The target is CRISPR-associated endoribonuclease Cas2.

Target sequence: MFVLVTYDVNITSPLGQNRLRQVAKTCLNYGKRVQNSVFECVLTEAQFVLLKDKLSEIISQSDDSICFYKLGNNWKRHVERIGKDTSVDVTDVLIL

Starting nanobody, numbered sequentially along its chain: EVQLVESGGGLVQAGGSLRLSCVASGIIISKHIMAWYRQPPGNERDWVATILGDLTWYADSVKGRFTVSRDNAKNTLYLQMNSLEPEDTATYYCWDINNDIWGQGTLVTVSS

Computed backbone of the complex, before any changes:
């Protein structure tokens, strides 16, 4: 399955920068970094469950959010999110 | 209210080209992840292309023939379709993935 991972984190703090580094390291096991906080992952369903669990342990549940966008014909449950509930806009993270 | 309106579909011979448009209102398309899907007659919707900022992704069946783009000033998403084949016959939909909003679709028919 092909998944875009987007990470909304405040990198003006050292803790946020460290969390971004850890998220990137984890995502790079399954794919590549396409922007500072955007990753492409190619993975099985089992690997996706593991990725979500690992990222949930890294991020600040109150300050951060991660969205998973499933590309391709599996468009059911096309968006999954962990962490802070944020707006639907992607401007702050993805269009920089 | 959010609306997506596709246009530019029609009848074209194999090997021809079409450009589809999706005009958006109620959103700013450059702030959303947007996609094109197609539904061949009697089949399920198939992924065609996705765009996020300047990043684009394509189904293998359309790579090198189709190009997704947008014009932010017109708040319009495009699908340039070249080297069309009869298997490209479908109703084409644009999709605002963030809001889970679809357009009504535009029919493309490719004759042999």
């Amino acid at each position: 399955m092909f998944v875009l991972v987007t990470y909304d984190v405040n990198i003006t703090s050292p803790l946020g920068q460290n969390r971004l580094r850890q998220v990137a390291k984890t995502c790079l096991n399954y794919g590549k970094r396409v922007q500072n906080s955007v990753f492409e992952c190619v993975l099985t369903e089992a690997q996706f469950v593991l990725l979500k669990d690992k990222l949930s342990e890294i991020i600040s549940q109150s300050d951060d959010s991660i969205c998973f966008y499933k590309l391709g014909n599996n468009w059911k449950r096309h968006v999954e999110r962990i962490g802070k509930d944020t707006s639907v806009d992607v401007t702050d993270v993805l269009i920089l | 209210e959010v609306q997506l309106v596709e246009s530019g579909g029609g009848l074209v011979q194999a090997g021809g080209s079409l450009r589809l448009s999706c005009v958006a209102s109620g959103i700013i398309i450059s702030k959303h992840i947007m996609a094109w899907y197609r539904q061949p007659p009697g089949n399920e919707r198939d992924w065609v292309a996705t765009i996020l900022g300047d990043l684009t992704w394509y189904a293998d069946s359309v790579k090198g023939r189709f190009t997704v783009s947008r014009d932010n000033a017109k708040n319009t998403l495009y699908l340039q379709m070249n080297s069309l084949e009869p298997e490209d016959t479908a109703t084409y939909y644009c999709w605002d993935i963030n809001n889970d909003i679809w357009g009504q679709g535009t029919l493309v028919t490719v004759s042999s």

All structures here were computed, and each reported effect rests on a prediction model's score for the interface rather than on a measurement.

## Variant 1: positions 28, 54 and 57

The nanobody received threonine in place of Ile28, asparagine in place of Asp54 and tyrosine in place of Trp57. This variant was superior to the starting design by the score and became the parent.

In CDR2, Trp57 had rested against the target's Phe2, Leu4 and Leu71 and hydrogen-bonded to its Glu40. Tyrosine, also an aromatic hydrogen-bond donor, kept all of that and fitted against Glu40 too. Asn54 newly grazed the target, while position 28 stayed clear. The gain could not be assigned to any one change.

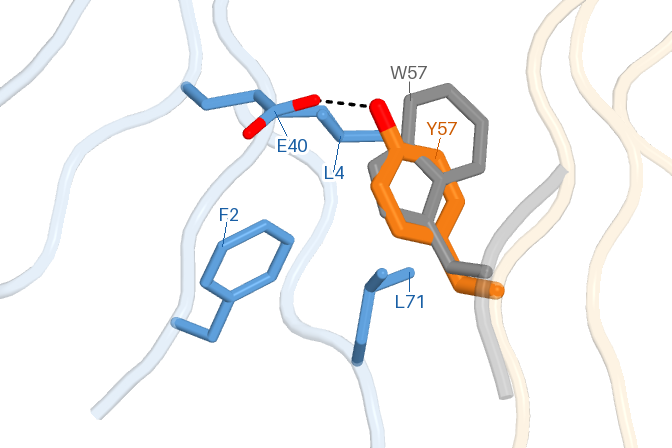
Tyrosine in place of Trp57 by the target's Phe2, Leu4, Glu40 and Leu71, with the old side chain gray, the new one orange and target residues blue. These views use one predicted model apiece and draw its polar contacts as dashes; only those that persist from model to model count as bonds in the text.

## Variant 2: positions 57 and 99

Phenylalanine in place of Tyr57, with glutamine in place of Asn99, was far inferior by the score. The model could not place the nanobody reliably. Phenylalanine lacks the hydroxyl needed to bond with the target's Glu40, a plausible cost, though the change at CDR3's Asn99, which had brushed the target's Val88, may have contributed.

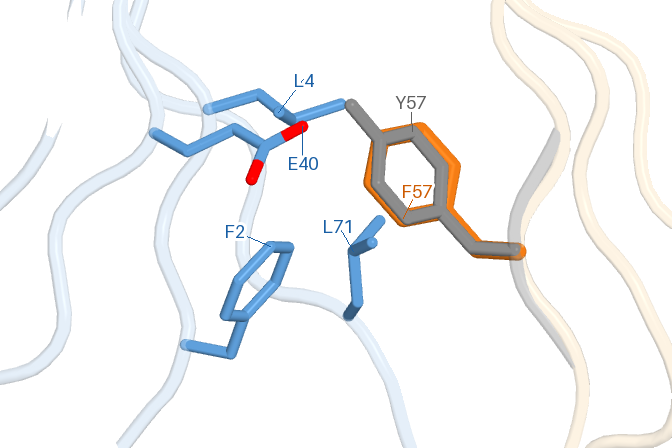
Phenylalanine in place of Tyr57, laid onto the parent's pose near the target's Phe2, Leu4, Glu40 and Leu71.

## Variant 3: position 26

With asparagine in place of Gly26, the score rated the design inferior to its parent. Neither residue at this CDR1 position made steady contact with the target. Elsewhere, the nanobody's Lys31 and Asn98 lost hydrogen bonds to the target's backbone at Val90 and Val88, respectively, so any effect was presumably indirect.

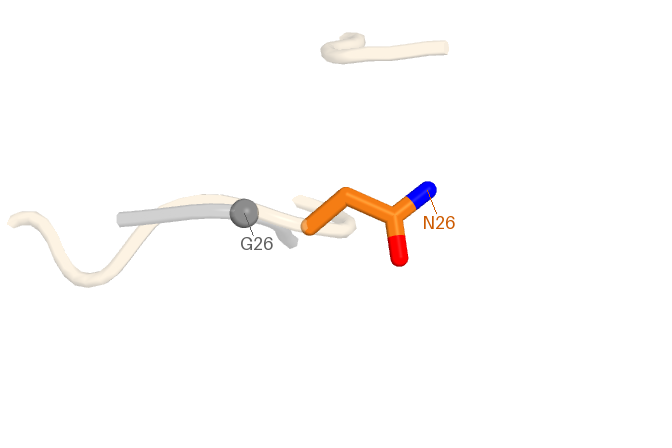
Asparagine in place of Gly26, with no target residue close enough to draw.

## Variant 4: positions 31 and 55

Glutamine in place of Lys31 and phenylalanine in place of Leu55 made a variant far inferior by the score. No dependable complex emerged. Lys31 in CDR1 had bonded to the target's Val90 backbone to backbone, which glutamine could in principle also do. Leu55 in CDR2 had nestled against the target's Val34, where a rigid ring might fit less well.

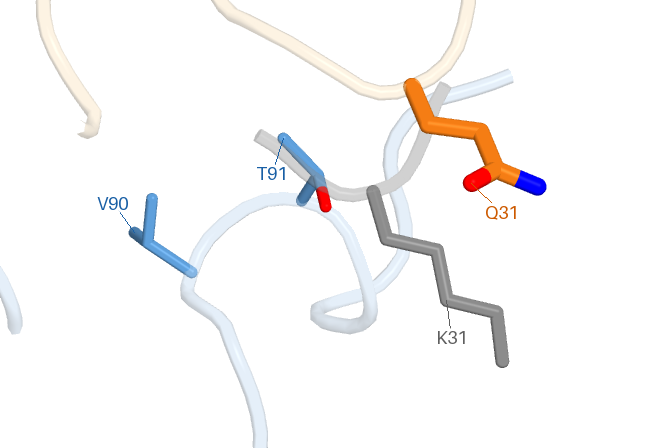
Glutamine in place of Lys31 near the target's Val90 and Thr91.

## Variant 5: positions 33 and 53

Next came phenylalanine in place of Ile33 and leucine in place of Gly53. By the score, the pair was far inferior, and its position on the target was uncertain. Ile33 in CDR1 had leaned on the target's Tyr69, and Gly53 in CDR2 had skimmed its Leu94 and Leu96. Both replacements added bulk, which suggested crowding.

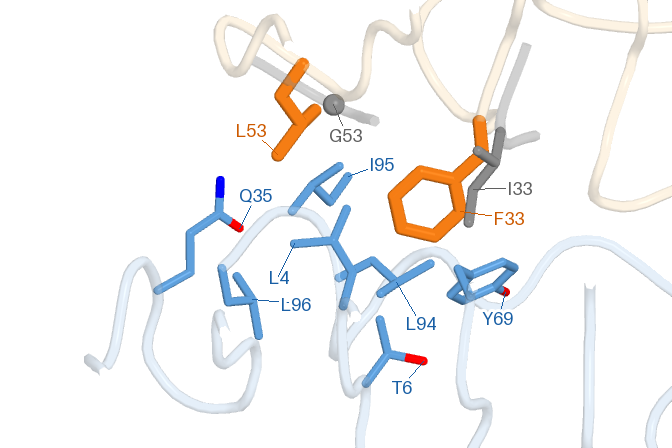
Phenylalanine in place of Ile33 and leucine in place of Gly53, amid target residues including Gln35, Tyr69, Leu94 and Leu96.

## Variant 6: positions 32 and 55

Methionine in place of His32, together with tyrosine in place of Leu55, proved far inferior by the score. His32 in CDR1 had hydrogen-bonded to the target's Asp89, which nonpolar methionine only brushed. Tyr55 lay against the target's Val34 and Gln35 and bonded to the Val34 backbone. Losing the polar partner for Asp89 may have outweighed those additions, or the larger ring may itself have been a burden.

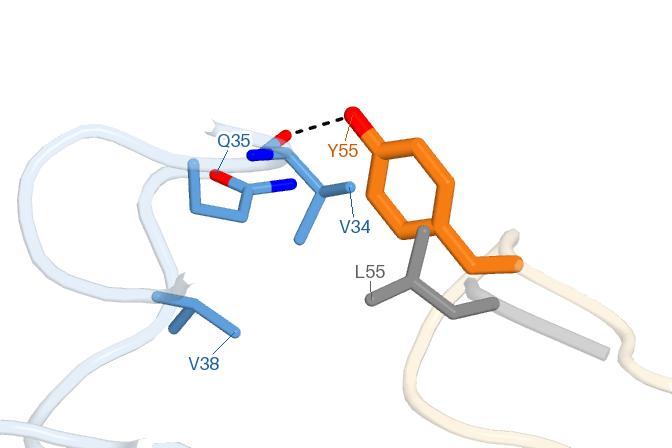
Tyrosine in place of Leu55 beside the target's Val34, Gln35 and Val38.

## Variant 7: position 33

Valine in place of Ile33 was superior by the score, and this variant became the parent. Valine, branched and hydrophobic like isoleucine but a carbon smaller, kept the contact with the target's Tyr69. The nanobody's Leu52 now reached that ring too, although Asn98 lost its bond to the target's Val88 backbone. The trimmed side chain perhaps let its neighbors settle closer.

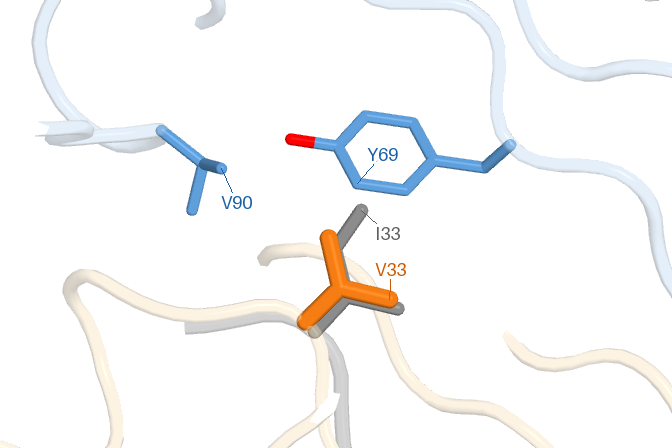
Valine in place of Ile33 near the target's Tyr69 and Val90.

## Variant 8: positions 30, 53 and 57

This variant carried glycine in place of Ser30, histidine in place of Gly53 and phenylalanine in place of Tyr57. It scored as far inferior to the parent.

His53 met the target's Val90 and bonded to its backbone, but the nanobody shifted, and Gly30 lacked serine's light contacts. Phe57 lost the hydrogen bond to the target's Glu40 and the contact with its Phe2, while the nanobody's Leu55 left Val34. The missing hydroxyl was again a suspect, though not the only one.

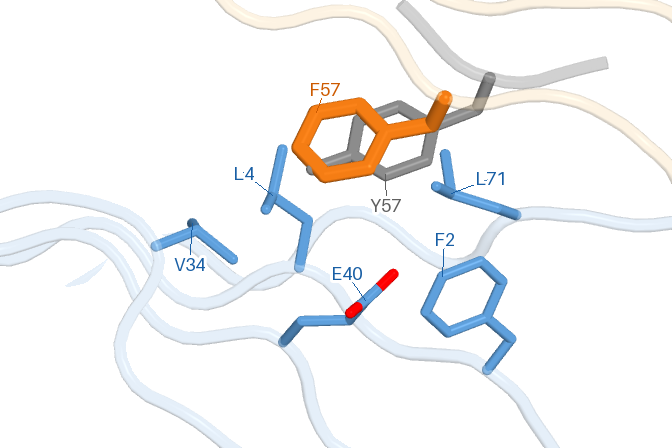
Phenylalanine in place of Tyr57 among the target's Phe2, Leu4, Val34, Glu40 and Leu71.

## Variant 9: position 98

The score judged arginine in place of Asn98 inferior. In CDR3, asparagine had hydrogen-bonded to the target's Tyr69 and rested on its Val88. Arginine instead formed salt bridges with the target's Asp85 and Asp89 and hydrogen bonds to Thr86 and Val88. However, it gave up the Tyr69 bond and approached the similarly charged Arg81, while the nanobody's Leu52 lost contacts. Repulsion and rearrangement may have cost more than the salt bridges offered.

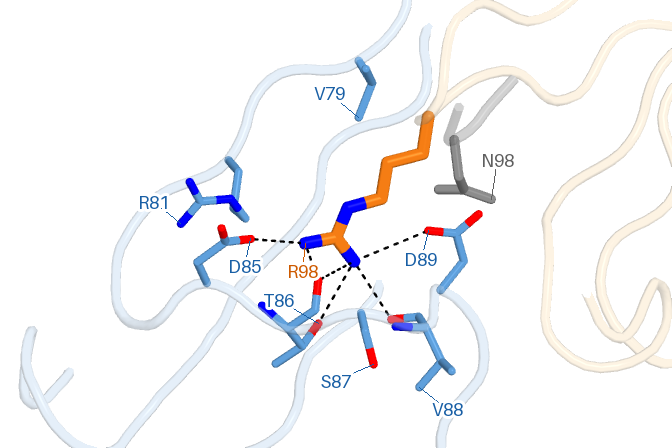
Arginine in place of Asn98 near target residues including Arg81, Asp85, Thr86, Val88 and Asp89.

## Variant 10: position 33

Glutamate in place of Val33 left the design far inferior by the score. The model found no convincing placement. Valine had sat against the target's Tyr69 in largely hydrophobic surroundings, where a carboxylate would probably shed water without finding a compensating charge.

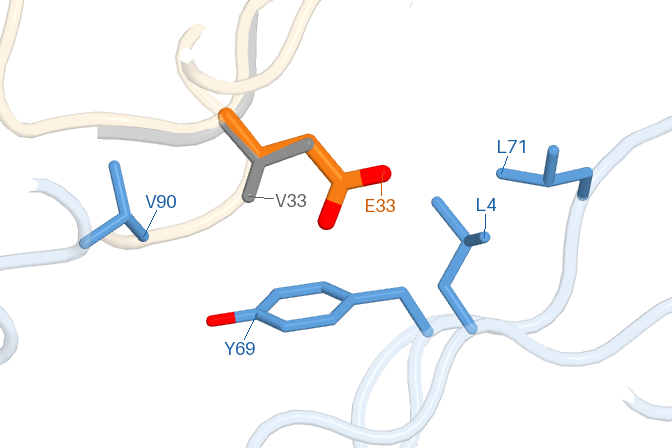
Glutamate in place of Val33, laid onto the parent's pose near the target's Leu4, Tyr69, Leu71 and Val90.

## Variant 11: positions 26 and 97

Asparagine in place of Gly26 was paired with phenylalanine in place of Ile97, and the result was inferior by the score. Ile97 in CDR3 had touched the target's Val79, and the ring extended this to Tyr69, Leu71 and His78. Meanwhile, the nanobody's Leu52 lost the target's Tyr69, and Asn98 lost its Val88. Asn26 remained away from the interface, and the two changes' effects could not be separated.

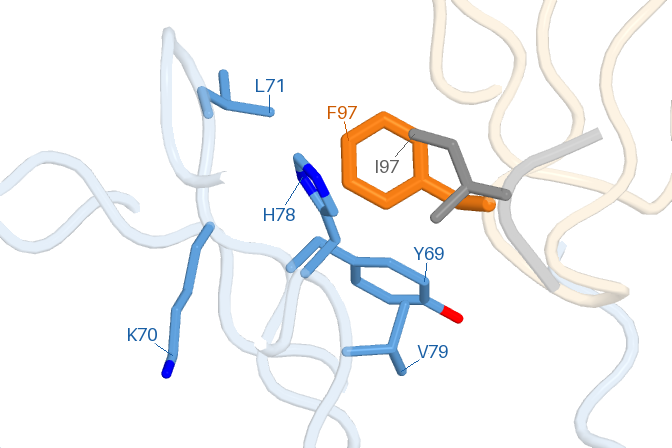
Phenylalanine in place of Ile97 by the target's Tyr69, Lys70, Leu71, His78 and Val79.

## Variant 12: position 99

Threonine in place of Asn99 came out inferior by the score. Asparagine had made no steady contact in this parent, and threonine only grazed the target's Val88. The nanobody's Ile97 gained the target's Tyr69, but Leu52 lost it and Asn98 slipped off Val88. The branched side chain may have nudged CDR3 out of position.

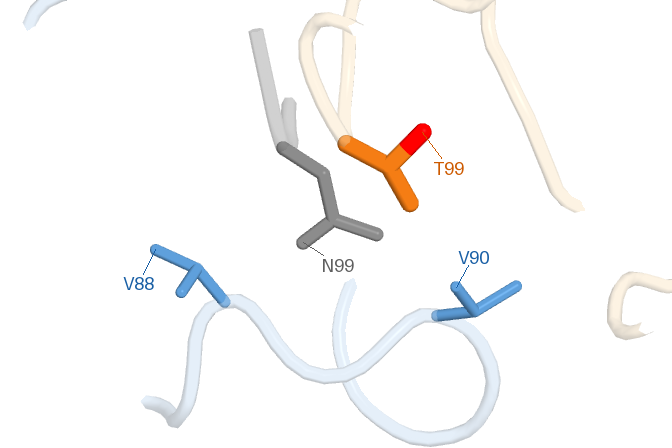
Threonine in place of Asn99 near the target's Val88 and Val90.

## Variant 13: positions 33 and 55

Phenylalanine in place of Val33 and serine in place of Leu55 were, by the score, a far inferior combination. The predicted arrangement was unreliable. The ring may have crowded the target's Tyr69, while small, polar serine would offer little hydrophobic cover to its Val34.

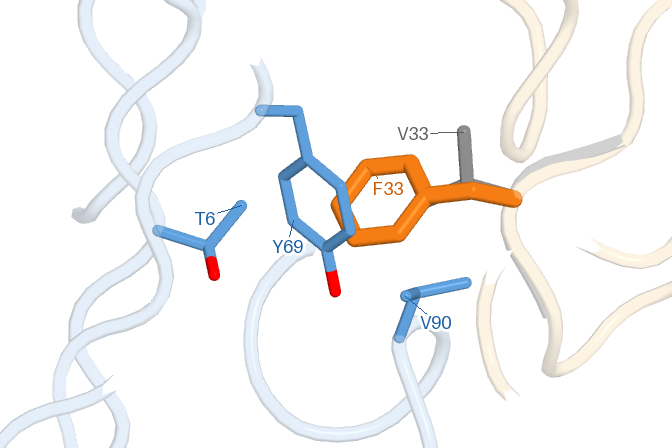
Phenylalanine in place of Val33, laid onto the parent's pose near the target's Thr6, Tyr69 and Val90.

## Variant 14: positions 55 and 57

With histidine in place of Leu55 and alanine in place of Tyr57, the nanobody was far inferior by the score. It could not be docked with confidence. Alanine had neither the ring that covered the target's Phe2, Leu4 and Leu71 nor a donor for its Glu40, and histidine was a more polar partner for its Val34.

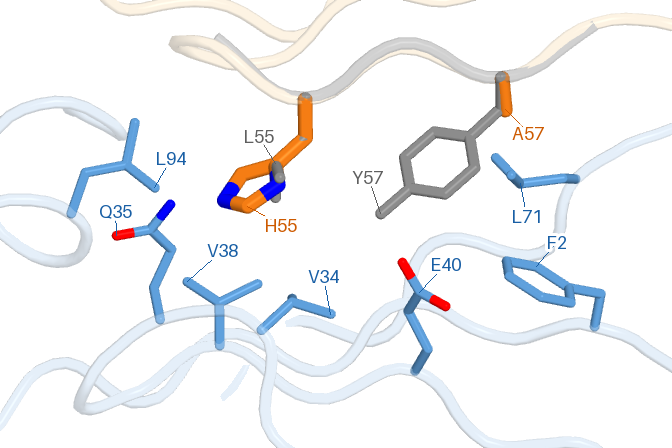
Histidine in place of Leu55 and alanine in place of Tyr57, laid onto the parent's pose near target residues including Phe2, Val34, Glu40 and Leu71.

## Variant 15: positions 30, 57 and 97

The changes were lysine in place of Ser30, glycine in place of Tyr57 and phenylalanine in place of Ile97. The score marked them far inferior, and no trustworthy placement appeared. Ser30 had been marginal to the interface, and Phe97 had been accommodated before. That made the loss of tyrosine's whole side chain the likeliest cause.

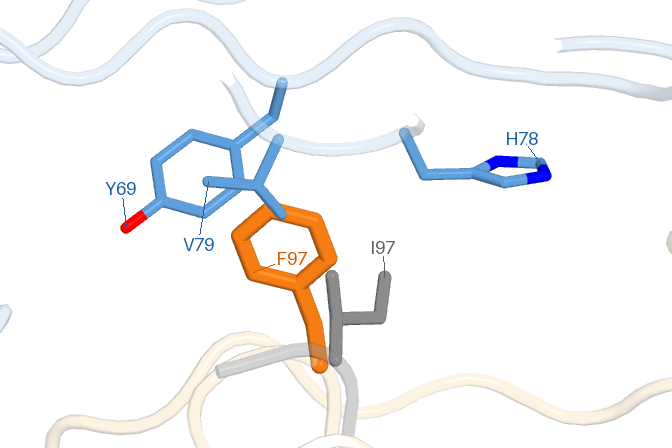
Phenylalanine in place of Ile97, laid onto the parent's pose near the target's Tyr69, His78 and Val79.

## Variant 16: positions 57 and 95

Alanine in place of Tyr57, alongside leucine in place of Trp95, was far inferior by the score. The model did not settle on a complex. Trp95 in CDR3 had lain against the target's His78, so this variant removed aromatic surface from separate parts of the interface, and either loss could have mattered.

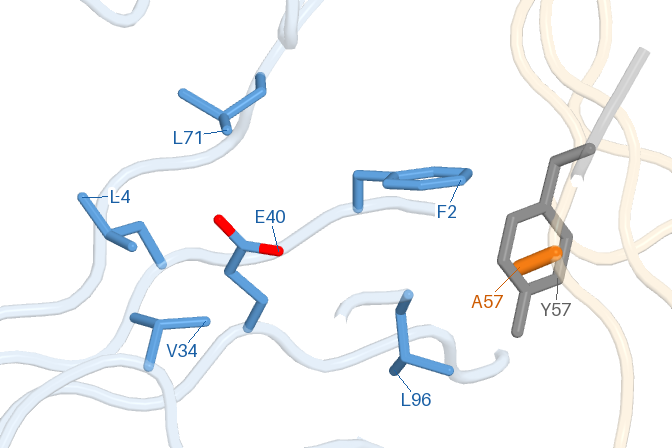
Alanine in place of Tyr57 near target residues including Phe2, Leu4, Glu40 and Leu71.

## Variant 17: positions 97 and 100

Phenylalanine in place of Ile97, with glutamate in place of Asp100, was superior by the score and became the parent.

Phe97 traded the target's Val79 for Tyr69, Leu71 and His78, a patch suited to a broad ring. Glu100, longer than the aspartate that had made no steady contact, took over Val79. The nanobody's His32 gained a hydrogen bond to the target's Asp89, and the Asn98 backbone gained one to Arg81, although Tyr37 lost its bond to Gly72 and Leu52 left Tyr69. The CDR3 changes may have complemented each other, but neither was tried alone.

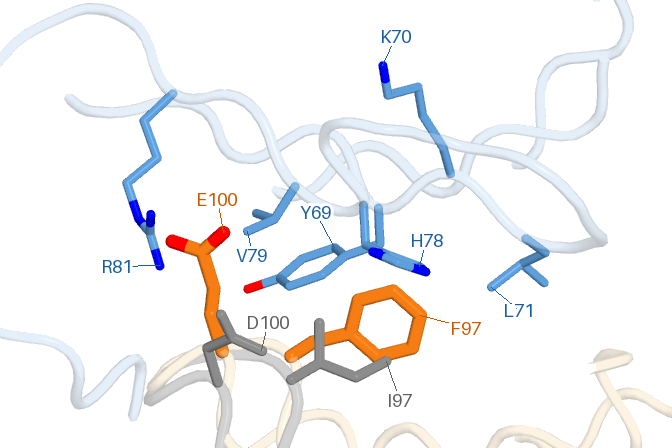
Phenylalanine in place of Ile97 and glutamate in place of Asp100, by target residues including Tyr69, Leu71, His78, Val79 and Arg81.

## Variant 18: position 26

Asparagine in place of Gly26 was about level with the new parent by the score and was not kept. The position still had no steady contact with the target. The contacts did not explain why the same change had been costly earlier.

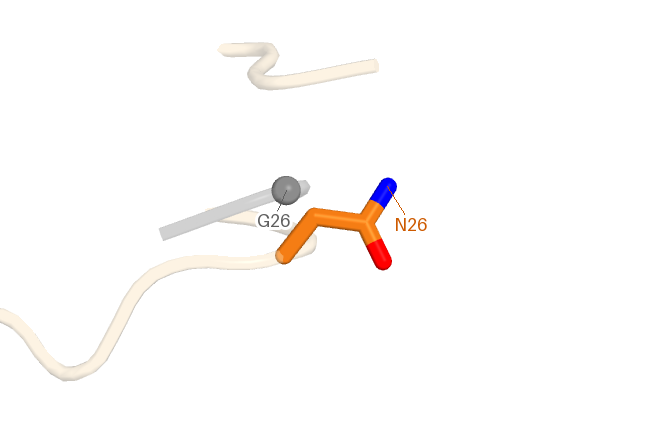
Asparagine in place of Gly26, with no target residue within drawing range.

## Variant 19: positions 32 and 55

Arginine in place of His32 and glycine in place of Leu55 gave a far inferior design by the score. Arg32 turned the hydrogen bond with the target's Asp89 into a salt bridge, but Gly55 abandoned the target's Val34. Despite some added contacts elsewhere, the nanobody's Tyr57 lost its bond to Glu40, and Asn98 lost those to Tyr69 and Arg81. Removing the leucine may have loosened CDR2, though arginine could share the blame.

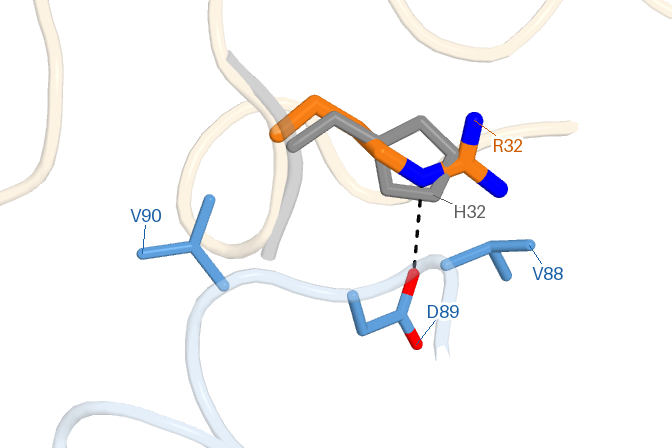
Arginine in place of His32 near the target's Val88, Asp89 and Val90.

## What the predictions favor

The best design was variant 17, far superior to the start by the score, with a confidently predicted interface. It carried Thr28, Val33, Asn54, Tyr57, Phe97 and Glu100.

Its sequence: EVQLVESGGGLVQAGGSLRLSCVASGITISKHVMAWYRQPPGNERDWVATILGNLTYYADSVKGRFTVSRDNAKNTLYLQMNSLEPEDTATYYCWDFNNEIWGQGTLVTVSS

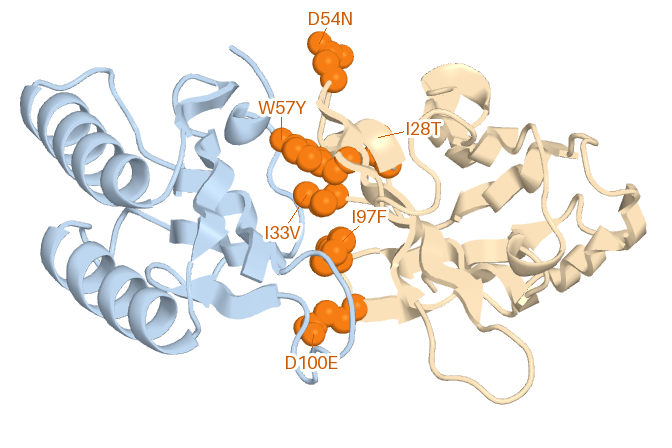
The final complex, with the target pale blue, the nanobody pale orange and side chains that differ from the start as orange spheres.

The predictions favored an aromatic hydrogen-bond donor at nanobody position 57, covering the target's Phe2, Leu4 and Leu71 while bonding to Glu40. They favored a compact hydrophobic residue at 33 against the target's Tyr69, and leucine at 55 against its Val34. Every variant that replaced Tyr57 or Leu55 was far inferior, although each carried other changes too.

In CDR3, the preferred arrangement set aromatic Trp95 and Phe97 against the target's His78, Glu100 against its Val79, and small, polar Asn98 in reach of its Tyr69, Arg81 and Val88. In CDR1, His32 supplied a polar partner for the target's Asp89. The nanobody's Trp47 and Thr50, never varied, helped cover the target's Leu71.

The predictions argued against negative charge at 33, arginine at 98 and threonine at 99, and less directly against added bulk at 33 or 53. New salt bridges did not rescue variants that lost the existing fit.